The target is a DUF3303 domain-containing protein from Methanomicrobiales, and the sequence used here may be one domain of it. The site is a largely nonpolar surface where helices, strands and loops meet, and the binder is a 116-residue nanobody.

Target sequence: MQFISIFTWEPGKTGEVMEARAAEKIPDGVRLINEWVDLGSNTVFRLIETDDPAALLMISSPWGDLGYKEVHPVMESKEALRLHKG

Starting nanobody: QVQLQESGGGLVQAGGSLRLSCVASGRLDSRWIMVWFRQAPGKERKFVAAIHRRFPYYAESVKGRFTISRDNAKNTVHLQMNSLKPEDTAVYYCHSVNFRLEEHYWGKGTQVTVSS

Co-folded model of the target and the binder:
Amino acid sequence: MQFISIFTWEPGKTGEVMEARAAEKIPDGVRLINEWVDLGSNTVFRLIETDDPAALLMISSPWGDLGYKEVHPVMESKEALRLHKG
Amino acid sequence: QVQLQESGGGLVQAGGSLRLSCVASGRLDSRWIMVWFRQAPGKERKFVAAIHRRFPYYAESVKGRFTISRDNAKNTVHLQMNSLKPEDTAVYYCHSVNFRLEEHYWGKGTQVTVSS
């Protein structure tokens, strides 16, 4: 399964966020496919793949007090359209 | 809190079919991801299938043979297992995950045994 993780940090916390990111360990069974920084805001987007969605709840992140995180299950649009038709 | 109870396991010959059900004691709306895992004796628990809203996901080993479905009115998730093989023998666990609530739950499991 694939997930989009959206993390927005509080103003003035960028240095702490970058240190937290550098120290982060991704658990076995969770694959970080790609990560983007929003150049216009304090936001990071991640595309994550795992067969264990609960692992995304249990990821201890030094980010926890630095901002807000949303996790959205996603599917490629052409696959979703194929399943919708049929 | 939510309690999950699996049913529909049993002994079946290879090539046969079983339908597993997972009933939740609390309300599970479509925002909960419902997952089936299985564990054979002495092996790690493995993903089988998941459903989020109406979108199913399958392990490669079960694609085309297993179908996951959800009945929100009955708080129930089903796993239709067709063309069963001896390697499908395992305890099957129902699992639920909600990212907004940061909650997850496990059922107690149901045994599926496929004889040759």
């Amino acid at each position: 399964m694939q997930f989009i993780s959206i993390f927005t940090w509080e103003p003035g916390k960028t240095g702490e966020v970058m240190e937290a990111r550098a120290a982060e360990k991704i658990p076995d069974g969770v694959r970080l496919i790609n990560e983007w920084v929003d150049l216009g805001s304090n936001t990071v987007f991640r595309l994550i793949e795992t067969d264990d969605p609960a692992a995304l709840l249990m990821i201890s992140s030094p980010w926890g007090d630095l901002g807000y995180k949303e996790v959205h299950p996603v599917m490629e649009s052409k696959e979703a359209l194929r399943l919708h038709k049929g | 809190q939510v309690q999950l109870q699996e049913s529909g396991g049993g002994l079946v010959q290879a090539g046969g079919s079983l339908r597993l059900s997972c009933v939740a004691s609390g309300r599970l709306d479509s925002r909960w991801i419902m997952v089936w895992f299985r564990q054979a004796p002495g092996k790690e628990r493995k993903f089988v299938a998941a459903i989020h809203r109406r979108f199913p996901y399958y392990a490669e080993s079960v694609k085309g043979r297993f179908t996951i479905s959800r009945d929100n009115a009955k708080n129930t998730v089903h796993l239709q297992m067709n063309s069963l093989k001896p390697e499908d023998t395992a305890v099957y666990y129902c699992h639920s995950v909600n990212f907004r609530l940061e909650e997850h739950y496990w059922g107690k499991g149901t045994q599926v045994t496929v004889s040759s």

Numbering runs sequentially along each chain, not by an antibody scheme. All structures, and all verdicts on whether an edit strengthens, weakens or maintains binding, come from computation rather than measurement.

On the target, the site comprises strand residues M1, F3, V71 and P73, helical residues P53, A54, L56, L57, M58, A80 and L83, and loop residues D51, D52, V74, M75 and H84. Each trial makes one edit to the reference, meaning the best design so far, and is compared with it.

The first trial is Y57W, in CDR2, where the tyrosine lies against the target's M1 and M75. The edit is predicted to be beneficial and enters the reference. Tryptophan keeps the same partners, so the gain probably comes from a broader ring covering more of the two flexible, nonpolar methionines.

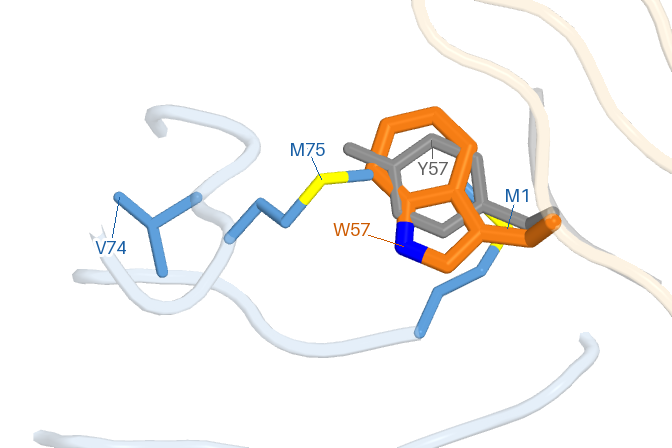
Y57W is shown with target M1, V74 and M75, with the old side chain in gray, the new one in orange and target residues in blue. Throughout, dashed lines are the polar contacts of just the one model drawn; the text follows the consensus of the predictions, so the two can differ.

F55I replaces a CDR2 phenylalanine that touches target M75, A80 and L83. Predicted affinity is lower, and F55 stays. Isoleucine retains only M75, which suggests that a shorter, branched side chain cannot span the distance to the helix.

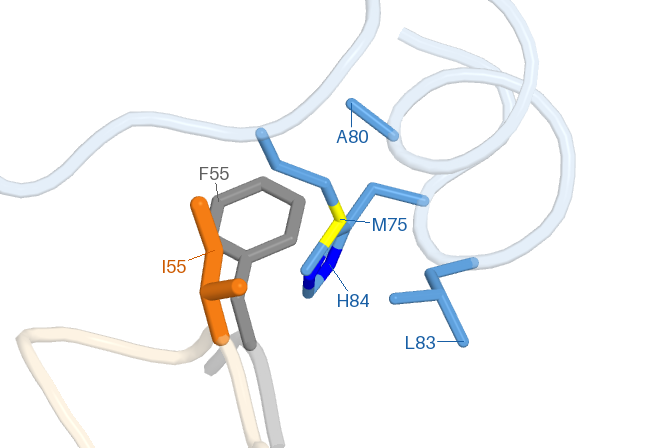
F55I is shown with target M75, A80, L83 and H84.

A50Y puts a large ring in place of a CDR2 alanine resting on target M1. This variant is far inferior by the score and is set aside. It yields no reliable binding pose, so its contacts cannot be read. A plausible explanation is that the space beside M1 accommodates a methyl group but not a tyrosine.

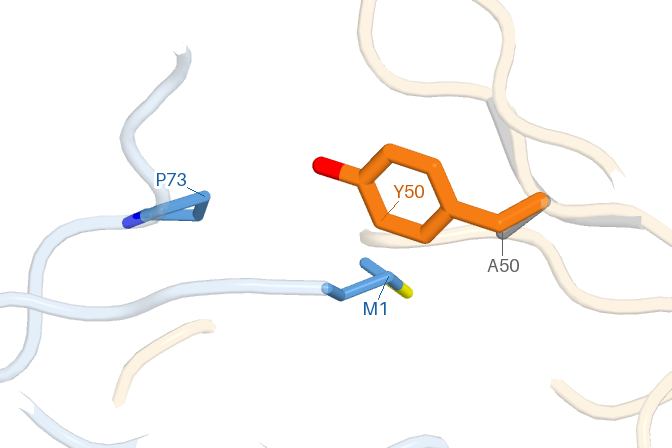
A50Y, laid onto the earlier design's pose, is shown with target M1 and P73.

H52Y changes the CDR2 histidine that sits against target P73. The edit is expected to help, and the reference now carries Y52 along with W57. P73 remains the only partner. Aromatic faces pair well with proline rings, and tyrosine likely offers a larger, less polar face than histidine.

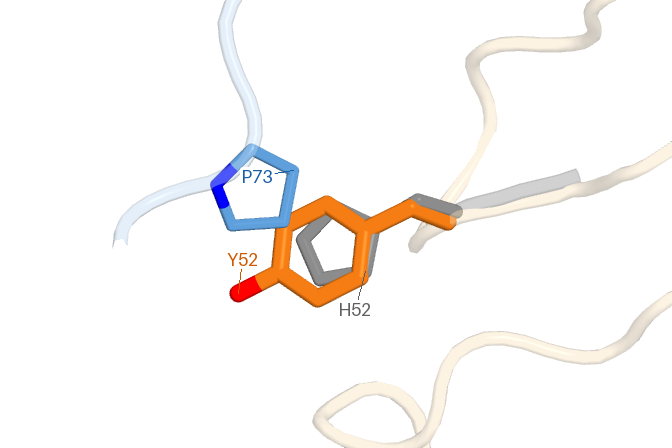
H52Y is shown with target P73.

Next comes P56L, at a CDR2 proline that only grazes target M75 and L83. It is predicted to be strongly deleterious and is not kept. Leucine makes just a faint contact with M75. So small a change in contacts hardly explains the result; the proline may instead hold the loop in a shape that positions its neighbors, F55 and W57.

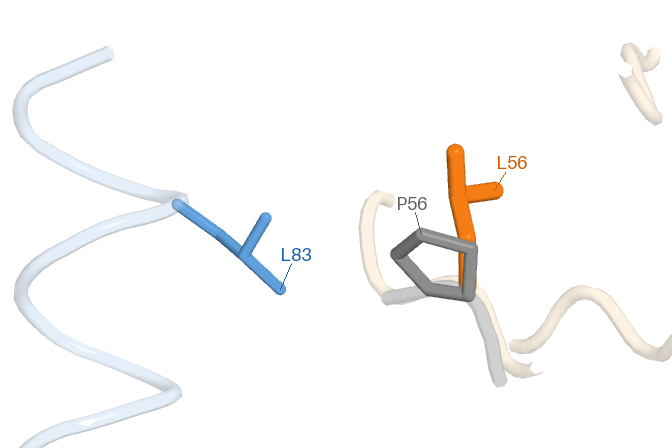
P56L is shown with target L83.

In CDR3, V97L enlarges a valine nestled against target P53, A54 and L57. Predicted affinity is much lower, so V97 remains. Leucine keeps only P53, and the pose shifts. The binder's I33 loses target F3 and P53, and its F99 loses F3, while binder F37, F47 and F99 pick up target A54, P53 and E70, respectively. The extra length seems to push the nanobody out of a close fit against the helix.

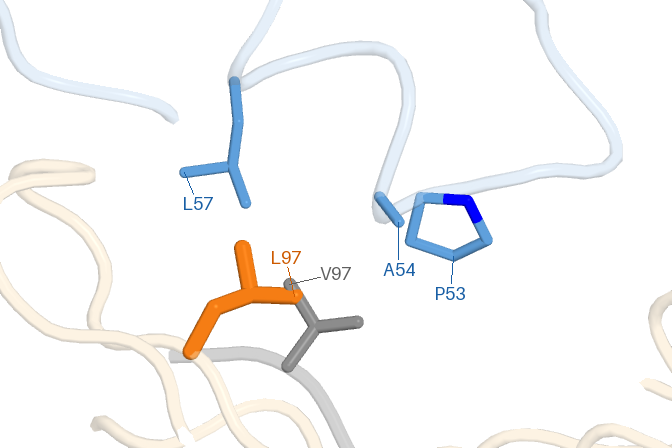
V97L is shown with target P53, A54 and L57.

F99W alters the CDR3 phenylalanine that reaches target F3, P53, L56, L57 and V71. By the score the variant is far inferior, and the reference is unchanged. Tryptophan holds on to V71 and gains P73 but gives up the other partners. The nonpolar recess between helix and strands appears to admit a single ring, leaving the larger indole displaced toward the strand.

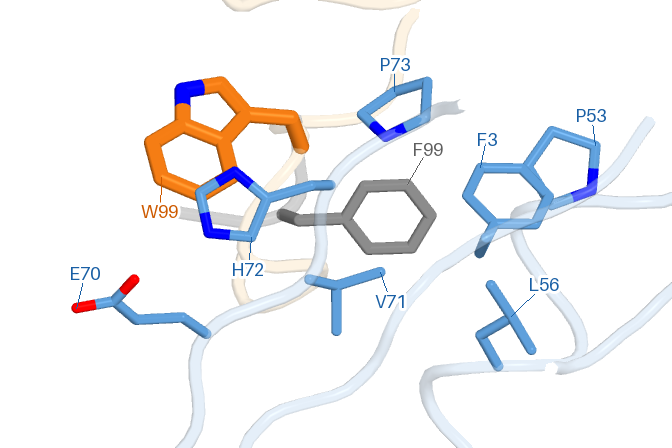
F99W is shown with target F3, P53, L56, E70, V71, H72 and P73.

R54K swaps the CDR2 arginine, which hydrogen-bonds to target H84, for another positive residue. The edit is predicted to be neutral, and the reference keeps R54. Lysine makes no lasting contact with the target. The hydrogen bond therefore seems to be worth little, as is common where water can supply the same interaction.

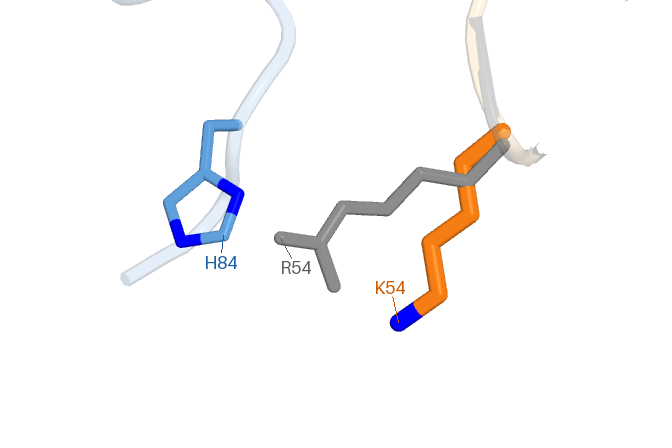
R54K is shown with target H84.

Y52R replaces the binder's tyrosine on target P73 with a long, charged side chain. It is expected to hurt considerably, and Y52 stays. Arginine still touches P73, but the surroundings adjust: binder V35 loses target P53 and binder F55 loses L83, while binder F47 gains M1 and P56 settles against L83. A flexible, charged group is probably a poor substitute for an aromatic face in this nonpolar setting.

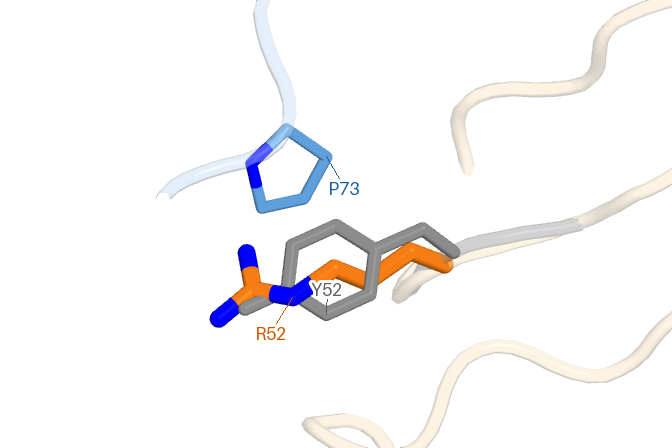
Y52R is shown with target P73.

E103W changes a CDR3 glutamate that merely brushes target L57. Predicted affinity falls sharply, and the edit is dropped. Tryptophan finds no stable partner on the target. Binder F99 gains target E70 and H72 and a backbone-to-backbone hydrogen bond with V71, but binder I33 loses P53, and V97 loses both P53 and A54. The edit may reshape CDR3, drawing it toward the strand at the expense of more valuable packing on the helix.

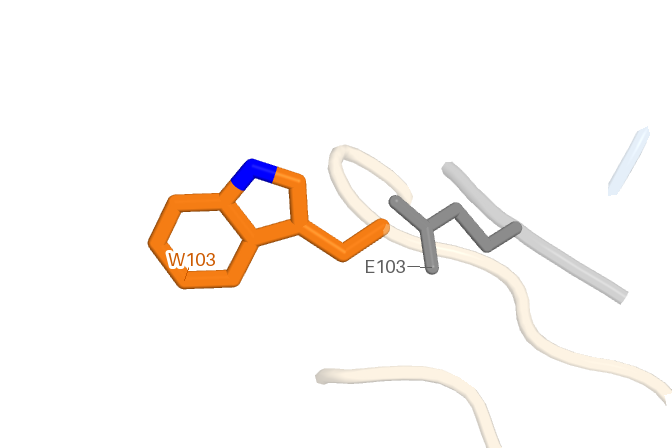
E103W is shown, with no target residue close enough to be drawn.

R54G removes the binder side chain that hydrogen-bonds to target H84. The variant is about level by the score, so the reference stands. Glycine has no persistent target contact, which suggests that the positive charge is as dispensable as the hydrogen bond.

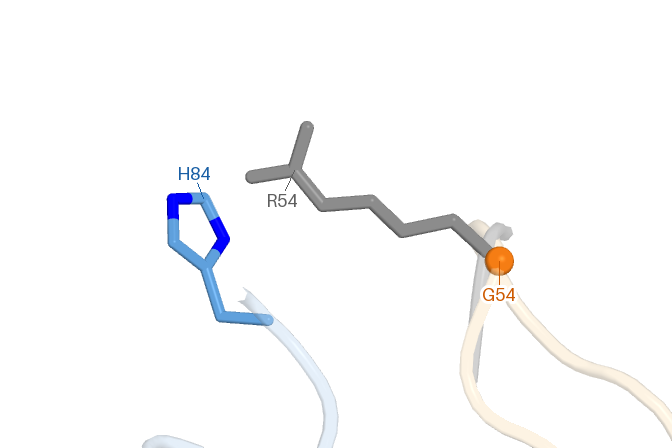
R54G is shown with target H84.

Y52F takes the hydroxyl off the binder ring that lies on target P73. Predicted affinity is essentially unchanged, and Y52 is retained. Phenylalanine meets P73 as tyrosine does. Together with the histidine and arginine results, this points to the six-membered aromatic ring as the useful feature, with little added by the hydroxyl.

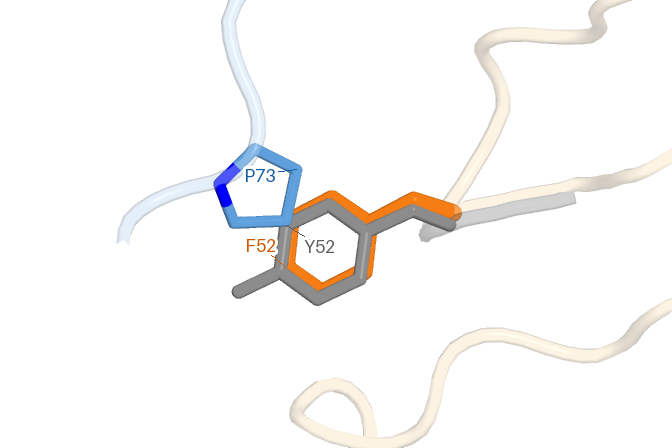
Y52F is shown with target P73.

In CDR1, I33V shortens an isoleucine that contacts target M1, F3, P53 and P73. The change is predicted to be neutral, and I33 remains in the reference. Valine loses F3 and touches the others only lightly. The contacts do not explain why this costs so little, though the surrounding side chains may be enough to hold the pose.

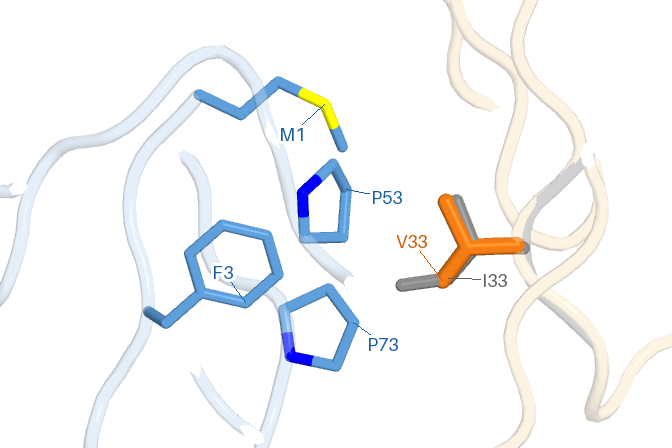
I33V is shown with target M1, F3, P53 and P73.

R54N puts a short, uncharged polar residue in place of the arginine bonded to target H84. It is expected neither to help nor to hurt, and is not carried forward. Like lysine and glycine, asparagine forms no regular contact with the target, supporting the view that this position contributes little.

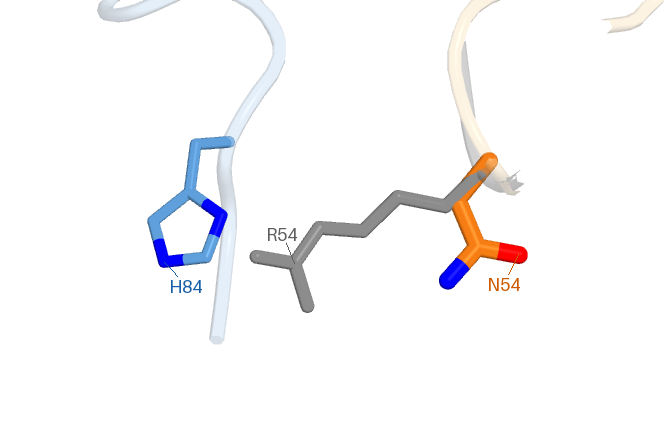
R54N is shown with target H84.

F55L substitutes leucine for the binder ring spanning target M75, A80 and L83. The variant is inferior by the score, and F55 is kept. Leucine reaches M75 and A80 but misses L83. Both aliphatic replacements lose L83, so phenylalanine's reach and flat surface probably matter beyond its nonpolar character.

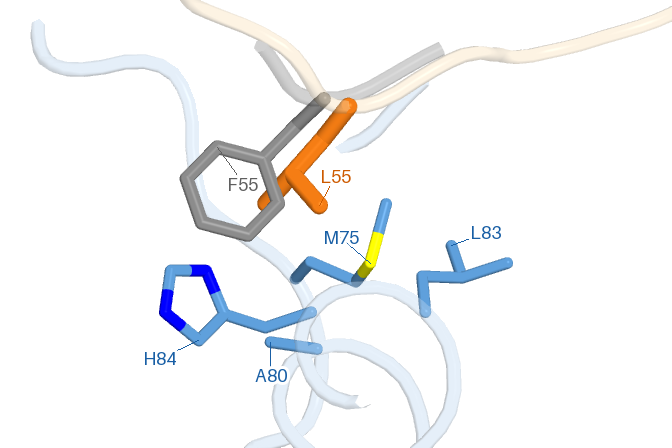
F55L is shown with target M75, A80, L83 and H84.

H95Y enlarges a histidine at the base of CDR3 that lightly touches target D52 and A54. The edit is predicted to be deleterious and is left out. Tyrosine sits more firmly on A54, but binder I33, V35 and V97 all lose target P53. The larger ring likely props the surfaces apart, trading several contacts for a local gain.

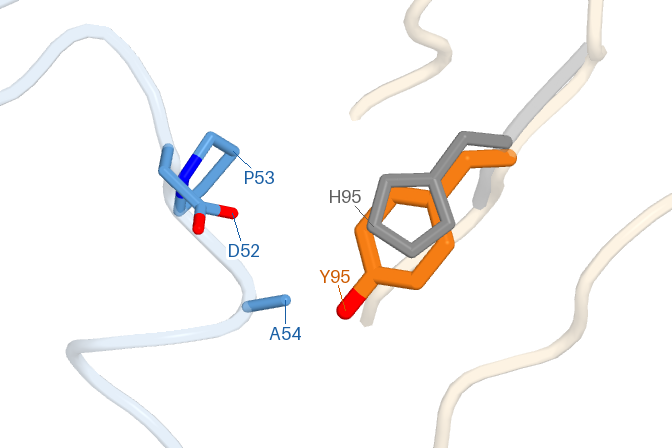
H95Y is shown with target D52, P53 and A54.

The best design overall is the starting nanobody with Y57W and H52Y. It is far superior to the start by the score, and its predicted interface is of moderate confidence.

Final nanobody: QVQLQESGGGLVQAGGSLRLSCVASGRLDSRWIMVWFRQAPGKERKFVAAIYRRFPWYAESVKGRFTISRDNAKNTVHLQMNSLKPEDTAVYYCHSVNFRLEEHYWGKGTQVTVSS

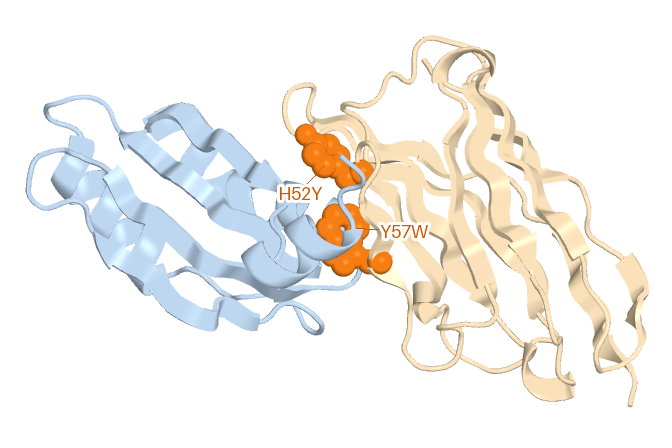
The whole final complex is shown with the target in pale blue, the binder in pale orange and the side chains changed by H52Y and Y57W as orange spheres.

Against this target, the predictions favor closely fitted nonpolar packing. In the binder's CDR2, they call for tyrosine or phenylalanine at 52 on target P73, phenylalanine at 55 across M75, A80 and L83, and tryptophan at 57 over M1 and M75, with A50 kept small and P56 preserved. In CDR3, they favor a compact valine at 97 against the target helix and phenylalanine at 99 in the recess formed by F3, P53, L56, L57 and V71. Binder position 33 accepts isoleucine or valine, and position 54 tolerates every replacement tried.

The predictions argue against added bulk at binder positions 50, 95, 97, 99 and 103, arginine at 52, and aliphatic replacements at 55. New contacts deserve caution when they displace existing ones: every variant in which binder residues lose their hold on target P53 has lower predicted affinity.